# Editing a nanobody against ribosomal protein bS16

The target is small ribosomal subunit protein bS16: MVTIRLARHGAKKRPFYQVVVADSRNARNGRFIERVGFFNPIASEKEEGTRLDLDRIAHWVGQGATISDRVAALIKEVNKAA

The starting nanobody, numbered sequentially along its chain: QVQLVESGGGMVQPGGSLRLSCAASGFTISDYVMSWVRRAPGKGPEWVSTIISGGGLTYYADSVKGRFTISRDNAKNTLYLQMNSLKPEDTALYYCAREDEDSDEPDDYDYWGQGTQVTVSS

Computed backbone of the complex, before any changes:
């Protein structure tokens, strides 16, 4: 199953997330098919905290990918700001 | 040994409030990204809210935003979920979960508790 979800990076107290397209069967290996954005929860007001490639996300959803709940919330937030 | 123990669930009428607690042991709760996840009858897990390690910024699922508040008390090593304006669709088993800090794997809760039941009905 192909899923669009967060992948944790950064340090213990300084999380940083990539938004990735991954096959759930390969999630244990940390591999992903494509990076489609990022989410930096500790970004300052003047830094870009969230970036999503909505066209690539729509492409994968059209191919049957599911979207995790946390990524869905980010997509809604980005769409509201647009 | 890491443990998470949820409590504070119960039955309430629509519009009511509950505060859930999650007592943590074996680690310092503020060092980790912590989440509440719920599982309604016959449904899979649904992410509810996250509090970020360190500075404690908070994030919510759209369905609970404005009604639920995640917080923590570092002195008591305890995570909370204040739930106001409860609706029947909030009925679920609520878990607190710790995000795995050492994994770049996408399925990133390494510990969670047994859950506490919240039932909202007339």
């Amino acid at each position: 199953m192909v899923t669009i979800r967060l992948a944790r990076h950064g340090a213990k107290k300084r999380p940083f997330y990539q938004v990735v397209v991954a096959d759930s069967r390969n999630a244990r290996n940390g591999r992903f098919i494509e990076r489609v954005g990022f989410f930096n929860p500790i970004a300052s007001e003047k830094e870009e905290g969230t970036r999503l490639d909505l066209d690539r996300i729509a492409h994968w959803v059209g191919q049957g990918a599911t979207i995790s709940d946390r990524v869905a919330a980010l997509i809604k937030e980005v769409n509201k700001a647009a | 040994q890491v443990q998470l123990v949820e409590s504070g669930g119960g039955m309430v009428q629509p519009g009511g409030s509950l505060r859930l607690s999650c007592a943590a042991s074996g680690f310092t709760i503020s060092d980790y990204v912590m989440s509440w996840v719920r599982r309604a009858p016959g449904k899979g897990p649904e992410w509810v809210s996250t509090i970020i390690s360190g500075g404690g910024l908070t994030y919510y699922a759209d369905s609970v935003k404005g009604r639920f508040t995640i917080s923590r008390d570092n002195a008591k090593n305890t995570l909370y979920l204040q739930m106001n304006s409860l609706k029947p669709e909030d009925t679920a088993l609520y878990y607190c979960a710790r995000e795995d800090e050492d994994s770049d794997e996408p399925d990133d809760y390494d510990y969670w508790g047994q859950g506490t039941q919240v039932t909202v009905s007339s």

All structures and outcomes here are computational predictions, not experimental measurements.

## Round 1: I52W/E99Y

Q: Could you tell me whether I52W/E99Y improves predicted affinity for the target?

A: No, predicted affinity drops, so the starting sequence remains the working design. Binder I52 in CDR2 rests against target P15 and P41, while binder E99 in CDR3 forms salt bridges with target R8 and R70 and hydrogen-bonds to Y17. The variant cannot be placed reliably, so lost charge pairing is only a possible cause.

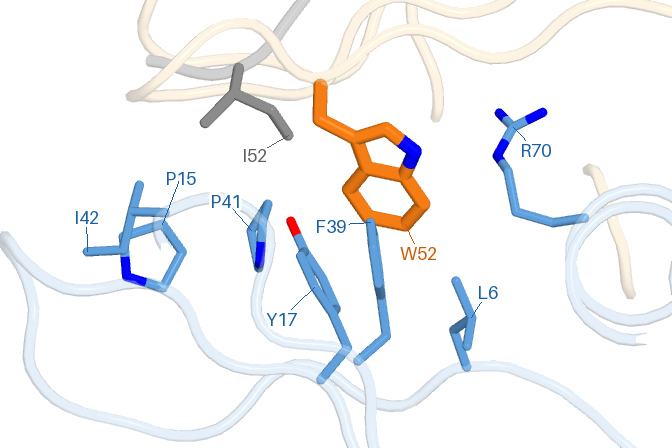
I52W, with the old side chain gray, the new one orange and target residues, including P15 and P41, blue. These views use one predicted model apiece and draw its polar contacts as dashes; only those that persist from model to model count as bonds in the text.

## Round 2: E99Y/E105M

Q: How does E99Y/E105M change predicted affinity?

A: It probably lowers it, and neither edit stays. Both remove CDR3 acids, but binder E105 only grazes target A27 and R28, making the loss of binder E99's salt bridges the likelier cause. No dependable structure emerges to check this.

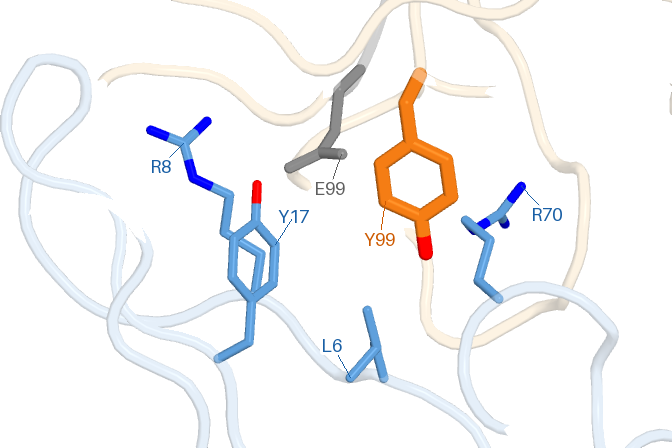
E99Y with target R8, Y17 and R70.

## Round 3: D104Q/D107E

Q: What happens to binding if we go with D104Q/D107E?

A: Predicted binding is roughly unchanged, and the working design stands. In CDR3, binder residue 104 skims target A7, R8 and G30 either way. The longer binder E107 newly reaches target R5, L6, S68 and R70, but framework W47 loses its backbone hydrogen bond to target D69, perhaps offsetting the gain.

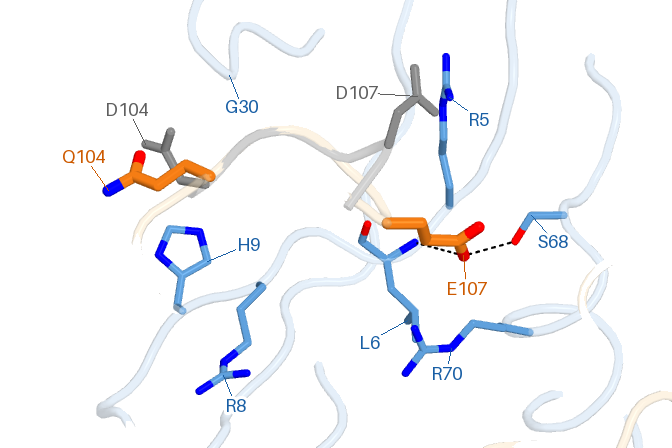
D104Q/D107E with target R5, L6, R8, S68 and R70.

## Round 4: G55R/E105D

Q: Does G55R/E105D improve affinity?

A: Yes, predicted affinity improves, and both edits enter the working design. Binder G55 in CDR2 has no lasting contact, whereas arginine reaches far enough to hydrogen-bond to the target A43 backbone. Binder D105 only brushes target R5. Other contacts rearrange: binder T50, for example, gains a hydrogen bond to target R70, while binder W47 loses its bond to target D69. The arginine plausibly helps, but its effect is not isolated.

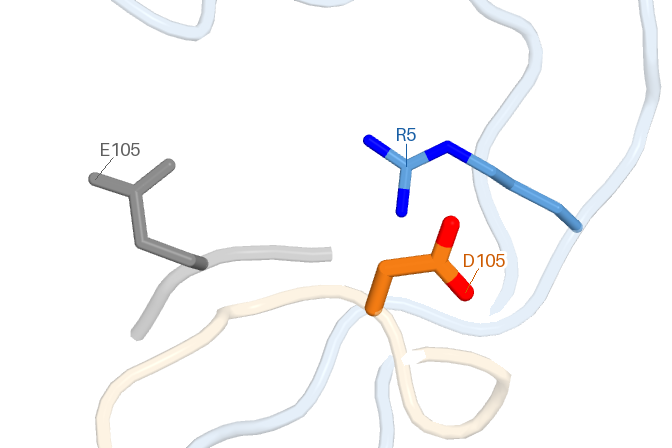
E105D near target R5, with the old binder laid onto the new pose.

## Round 5: S35R/S53G

Q: How does S35R/S53G change predicted affinity?

A: It probably lowers it sharply, and both edits are dropped. Binder S35 in CDR1 lightly touches target R70, as binder S53 in CDR2 does target K13 and P15. A new arginine might crowd and repel target R70, though the variant's placement is too uncertain to tell.

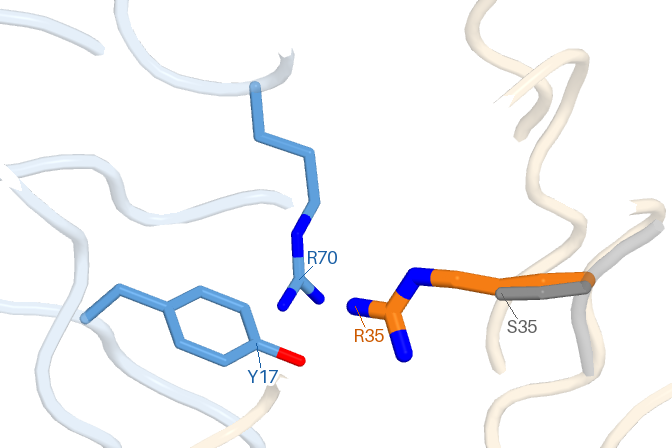
S35R with target Y17 and R70.

## Round 6: L57F/D104I

Q: What happens to binding with L57F/D104I?

A: Very little, by prediction, so neither edit is kept. Binder residue 57 in CDR2 covers target F39 and P41 with either side chain. Binder D104, now salt-bridged to target R5, trades that pairing for isoleucine packing against target A7, R28 and G30, possibly an even exchange. Its backbone hydrogen bond with target R8 survives.

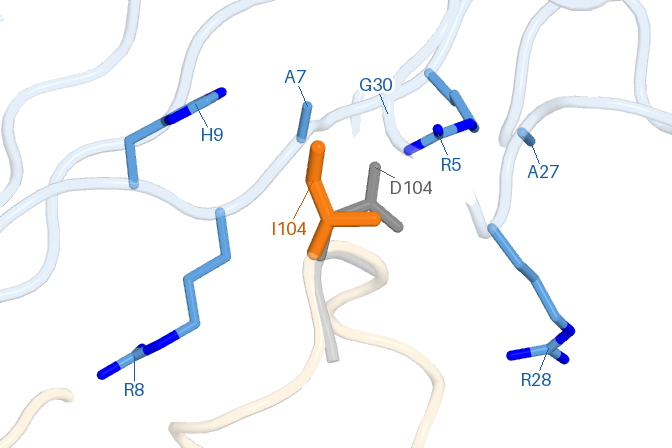
D104I with target R5, A7, R8, R28 and G30.

## Round 7: T50D/D104Y

Q: Could you say whether T50D/D104Y improves affinity?

A: No, predicted affinity is steady, and the working design is unchanged. In CDR2, binder D50 turns a hydrogen bond with target R70 into a salt bridge. Binder Y104 lies against target H9, N29 and G30, while binder D105 takes over pairing with target R5. Losses elsewhere, including binder Y59's hydrogen bond to target R70, may cancel these gains.

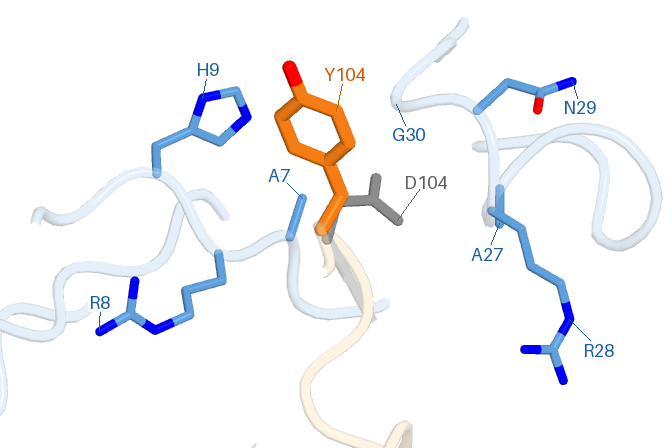
D104Y with target R8, H9, N29 and G30.

## Round 8: V33W/I52F

Q: How does V33W/I52F change predicted affinity?

A: It probably lowers it greatly, and the pair is discarded. Binder V33 in CDR1 touches target P15, and binder I52 touches target P41. The aromatic replacements spread further, together adding target R8, Y17 and F39, but binder E101 loses its packing and salt bridge with target R8. The tryptophan may displace a charge pair worth more than the added surface.

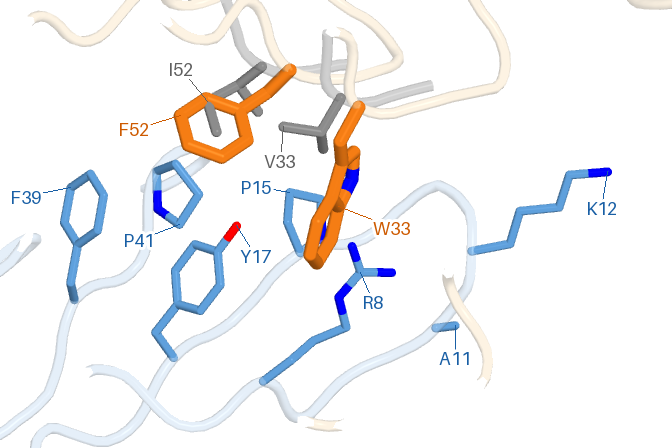
V33W/I52F with target R8, P15, Y17, F39 and P41.

## Round 9: Y59K/D104I

Q: What happens to binding if we choose Y59K/D104I?

A: Computed binding stays about level, and neither edit is adopted. In CDR2, binder K59 keeps contact with target F39 but swaps tyrosine's hydrogen bond to target R70 for a salt bridge with target E77. Binder I104 again exchanges charge pairing for packing, as binder D105 picks up target R5. The trades appear to balance.

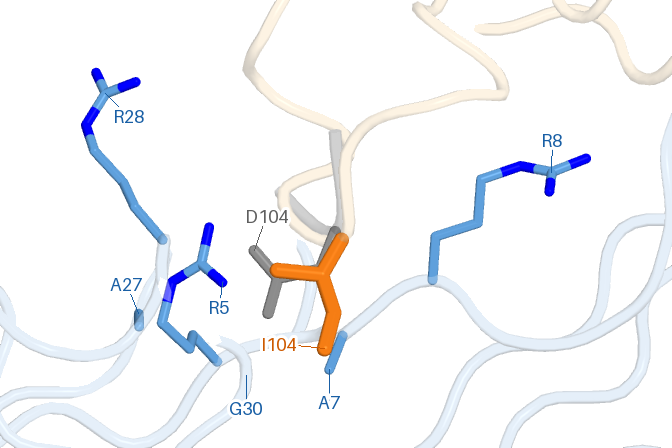
D104I with target R5, A7, R28 and G30.

## Round 10: E99G/P106M

Q: Does E99G/P106M improve affinity?

A: No, predicted affinity drops steeply, and both edits are set aside. Binder E99 bonds to target R8 and Y17, while binder P106, also in CDR3, nestles against target L6, Y17 and R70. Removing the acid and the rigid proline could cost contacts and loosen the loop, but the variant has no trustworthy pose to confirm it.

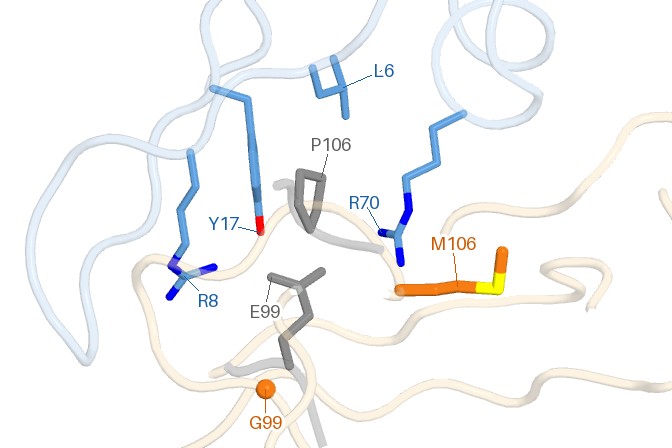
E99G/P106M with target L6, R8, Y17 and R70, the variant laid onto the earlier design's pose.

## Round 11: D31S/S53D

Q: How does D31S/S53D change predicted affinity?

A: It probably lowers it, so the working design stands. Binder D31 in CDR1 lies against target K13, whereas serine merely grazes target K12. Binder D53 finds no positive partner and only skims target I42, and binder E99 loses its hydrogen bond to target Y17. An acid may be better placed at position 31, beside the target's lysines.

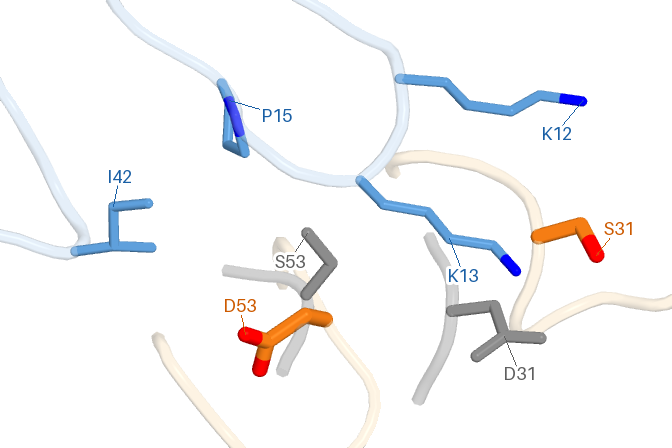
D31S/S53D with target K12, K13, P15 and I42.

## Round 12: R55D/P106M

Q: What happens to binding with R55D/P106M?

A: Predicted binding gets weaker, and neither edit stays. Binder R55's hydrogen bond to the target A43 backbone disappears, and the shorter aspartate finds no lasting substitute. Binder M106 retains proline's packing partners, but its backbone bonds to target L6 instead of R70. Either change could be responsible.

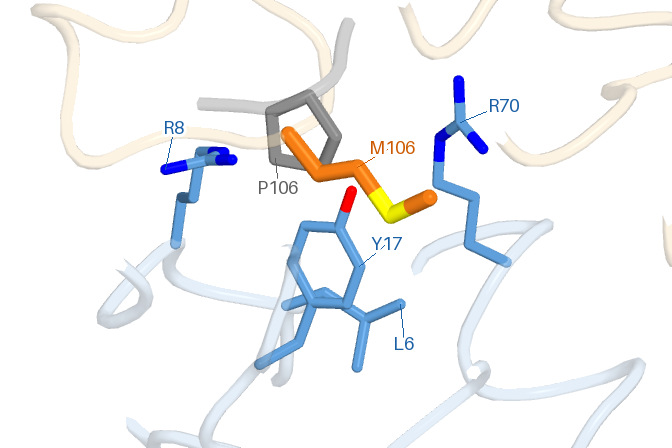
P106M with target L6, Y17 and R70.

## Round 13: Y59T/E99Y

Q: Could you tell me whether Y59T/E99Y improves affinity?

A: No, predicted affinity falls a long way, and the edits are dropped. They remove binder Y59's ring, which meets target F39 and R70, and binder E99's carboxylate, which engages target R8 and Y17. The new contacts cannot be modelled with confidence, but the result fits a need for the acid.

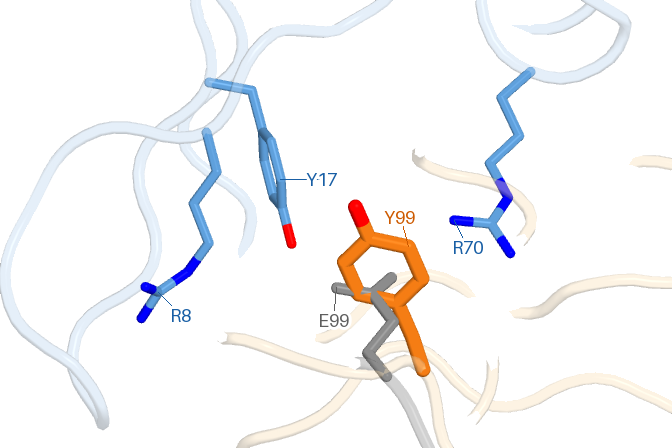
E99Y with target R8, Y17 and R70.

## Round 14: D31E/D104W

Q: How does D31E/D104W change predicted affinity?

A: It probably raises it, and both edits join the working design. Binder E31 keeps an acid against target K13. Binder W104 spreads over target R5, A7, A27, N29 and G30 and preserves the backbone bond with R8. Binder D105 takes over the salt bridge to target R5, and binder E101 adds a backbone hydrogen bond to target R8. Broader packing with charge pairing preserved may explain the gain, though neither edit is tested alone.

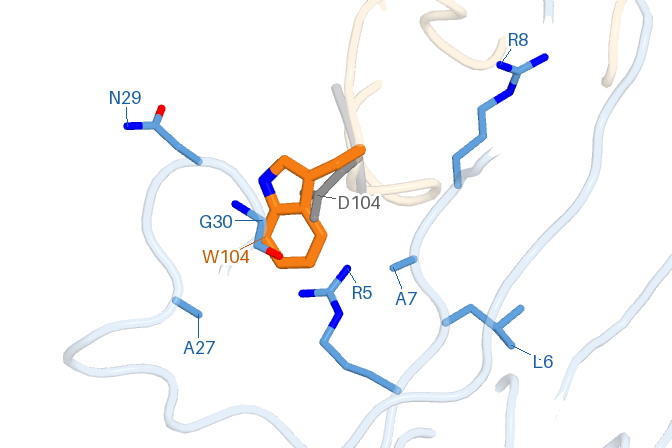
D104W with target R5, A7, R8, A27, N29 and G30.

## Round 15: Y59V/S103R

Q: What happens to binding if we go with Y59V/S103R?

A: Modelled binding weakens, so neither edit is kept. Binder Y59 leans on target F39 and hydrogen-bonds to target R70, whereas valine hardly reaches the former and lacks a hydroxyl for the latter. Binder residue 103 in CDR3 only brushes target R8 either way, so losing the tyrosine seems the likelier cause.

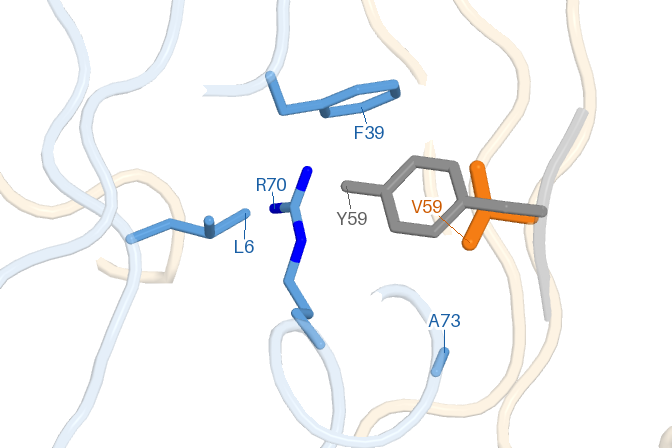
Y59V with target F39, R70 and A73.

## Round 16: E31Y/S103W

Q: Does E31Y/S103W improve affinity?

A: No, predicted affinity drops heavily, and the working design stands. Binder Y31 adds contact with target K12 alongside K13, and binder W103 covers target R8, H9, G30 and F32, where serine made little contact. However, the nanobody shifts, losing hydrogen bonds from its T50 to target R70 and from its E101 backbone to target R8. The added bulk may force a poorer fit.

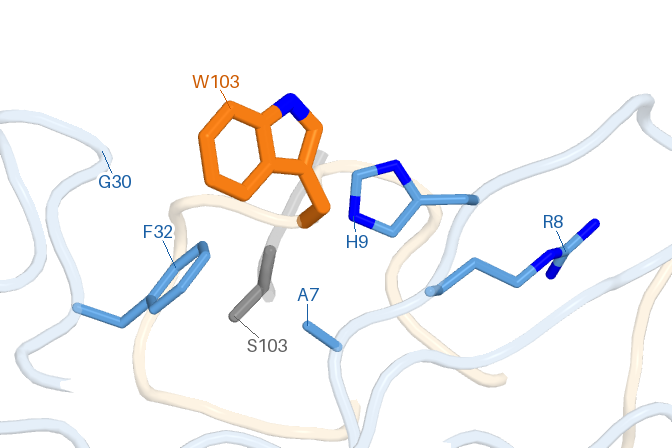
S103W with target R8, H9, G30 and F32, the old binder laid onto the new pose.

## Round 17: E101V/D105S

Q: How does E101V/D105S change predicted affinity?

A: It probably lowers it, and both CDR3 edits are discarded. Binder V101 still touches target R8 and K12 but lacks glutamate's salt bridge to R8 and hydrogen bond to the target K13 backbone. Binder S105 offers target R5 a hydrogen bond in place of a salt bridge. Neutral side chains seem a poorer match for these arginines.

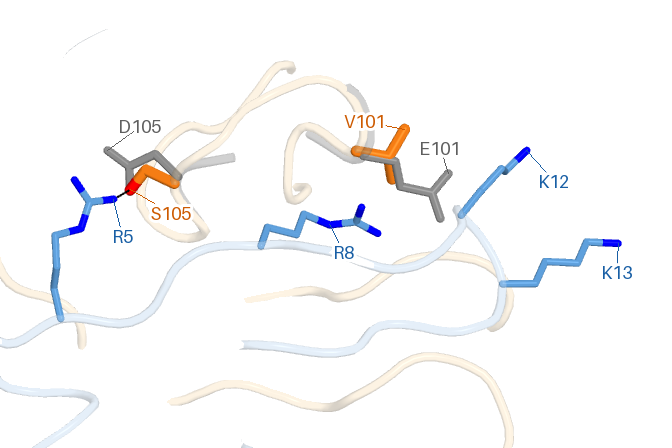
E101V/D105S with target R5, R8, K12 and K13.

## Round 18: I52Y/W104D

Q: What happens to binding with I52Y/W104D?

A: Predicted binding improves, and the working design takes both edits. Where isoleucine meets only target P41, binder Y52 also covers target Y17 and F39 and hydrogen-bonds to R70, as binder T50 and Y59 release that arginine. Binder residue 104 returns to aspartate, giving up broad packing for its salt bridge with target R5. A ring bearing a hydroxyl plausibly suits an aromatic patch edged by arginine, although the credit cannot be divided.

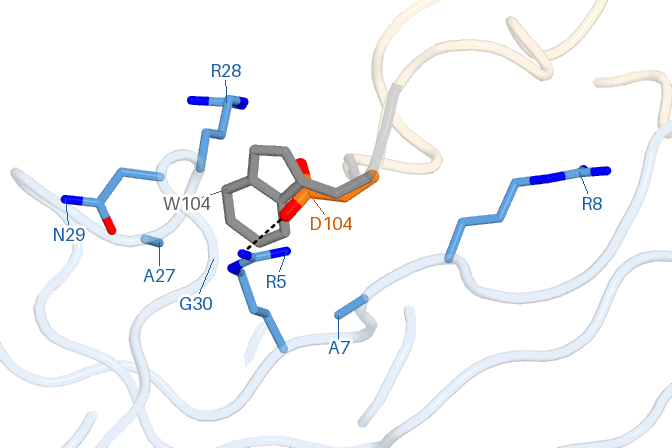
W104D with target R5, A7, R8 and G30.

## Round 19: S53D/E99I

Q: Could you say whether S53D/E99I improves affinity?

A: No, predicted affinity drops sharply, and neither edit stays. Binder I99 touches target R70 but forfeits glutamate's bonds to target R8, Y17 and R70. Binder D53 pairs with target R8, yet the pose moves, parting binder V33 from target P15 and binder W47 from target R70. An acid at position 53 apparently cannot replace the one at 99.

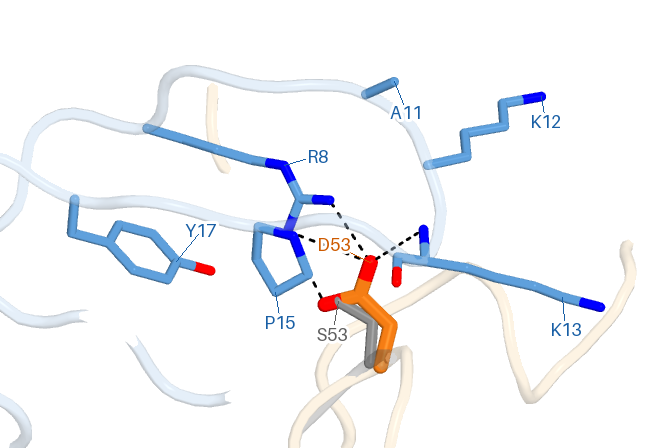
S53D with target R8, K13 and P15, the old binder laid onto the new pose.

## The design with D31E/I52Y/G55R/E105D

The best design comes from round 18 and is predicted to bind far better than the start, with a confidently modelled interface.

Its sequence: QVQLVESGGGMVQPGGSLRLSCAASGFTISEYVMSWVRRAPGKGPEWVSTIYSGRGLTYYADSVKGRFTISRDNAKNTLYLQMNSLKPEDTALYYCAREDEDSDDPDDYDYWGQGTQVTVSS

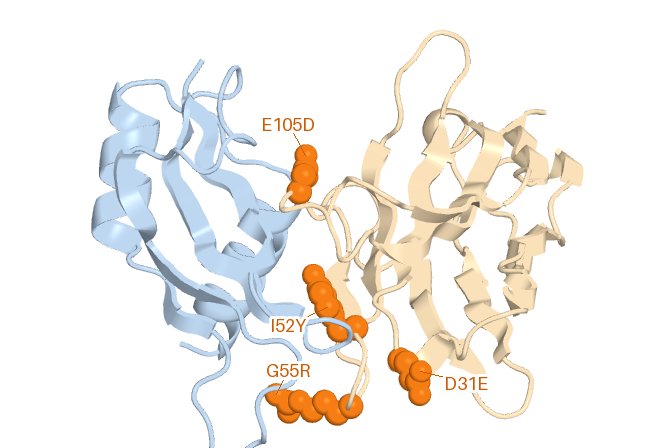
The whole final complex, with the target pale blue, the binder pale orange and side chains that differ from the start as orange spheres.

## What this target wants from a binder

The predictions favor acids facing the target's basic residues: binder E99 with target R8 and R70, binder E101 with target R8, binder D107 with target R70, and binder E31 with target K13. Binder position 104 accepts varied side chains, probably because it holds target R8 through its backbone and binder D105 can take over pairing with target R5.

They also favor tyrosines at binder positions 52 and 59 around target F39, and arginine at 55 reaching the target A43 backbone. Binder V33 against target P15, binder P106 against target L6 and Y17, and framework W47 against the target helix at D69, R70 and A73 supply further packing.

The predictions disfavor replacing binder E99, since every variant without it fares worse. They also discourage neutralizing binder E101 and D105 together, shrinking binder Y59, or adding bulk at binder positions 33, 35 and 103, although each warning is inferred from paired edits. Extra packing seems most useful when it leaves the charge pairs and the pose intact.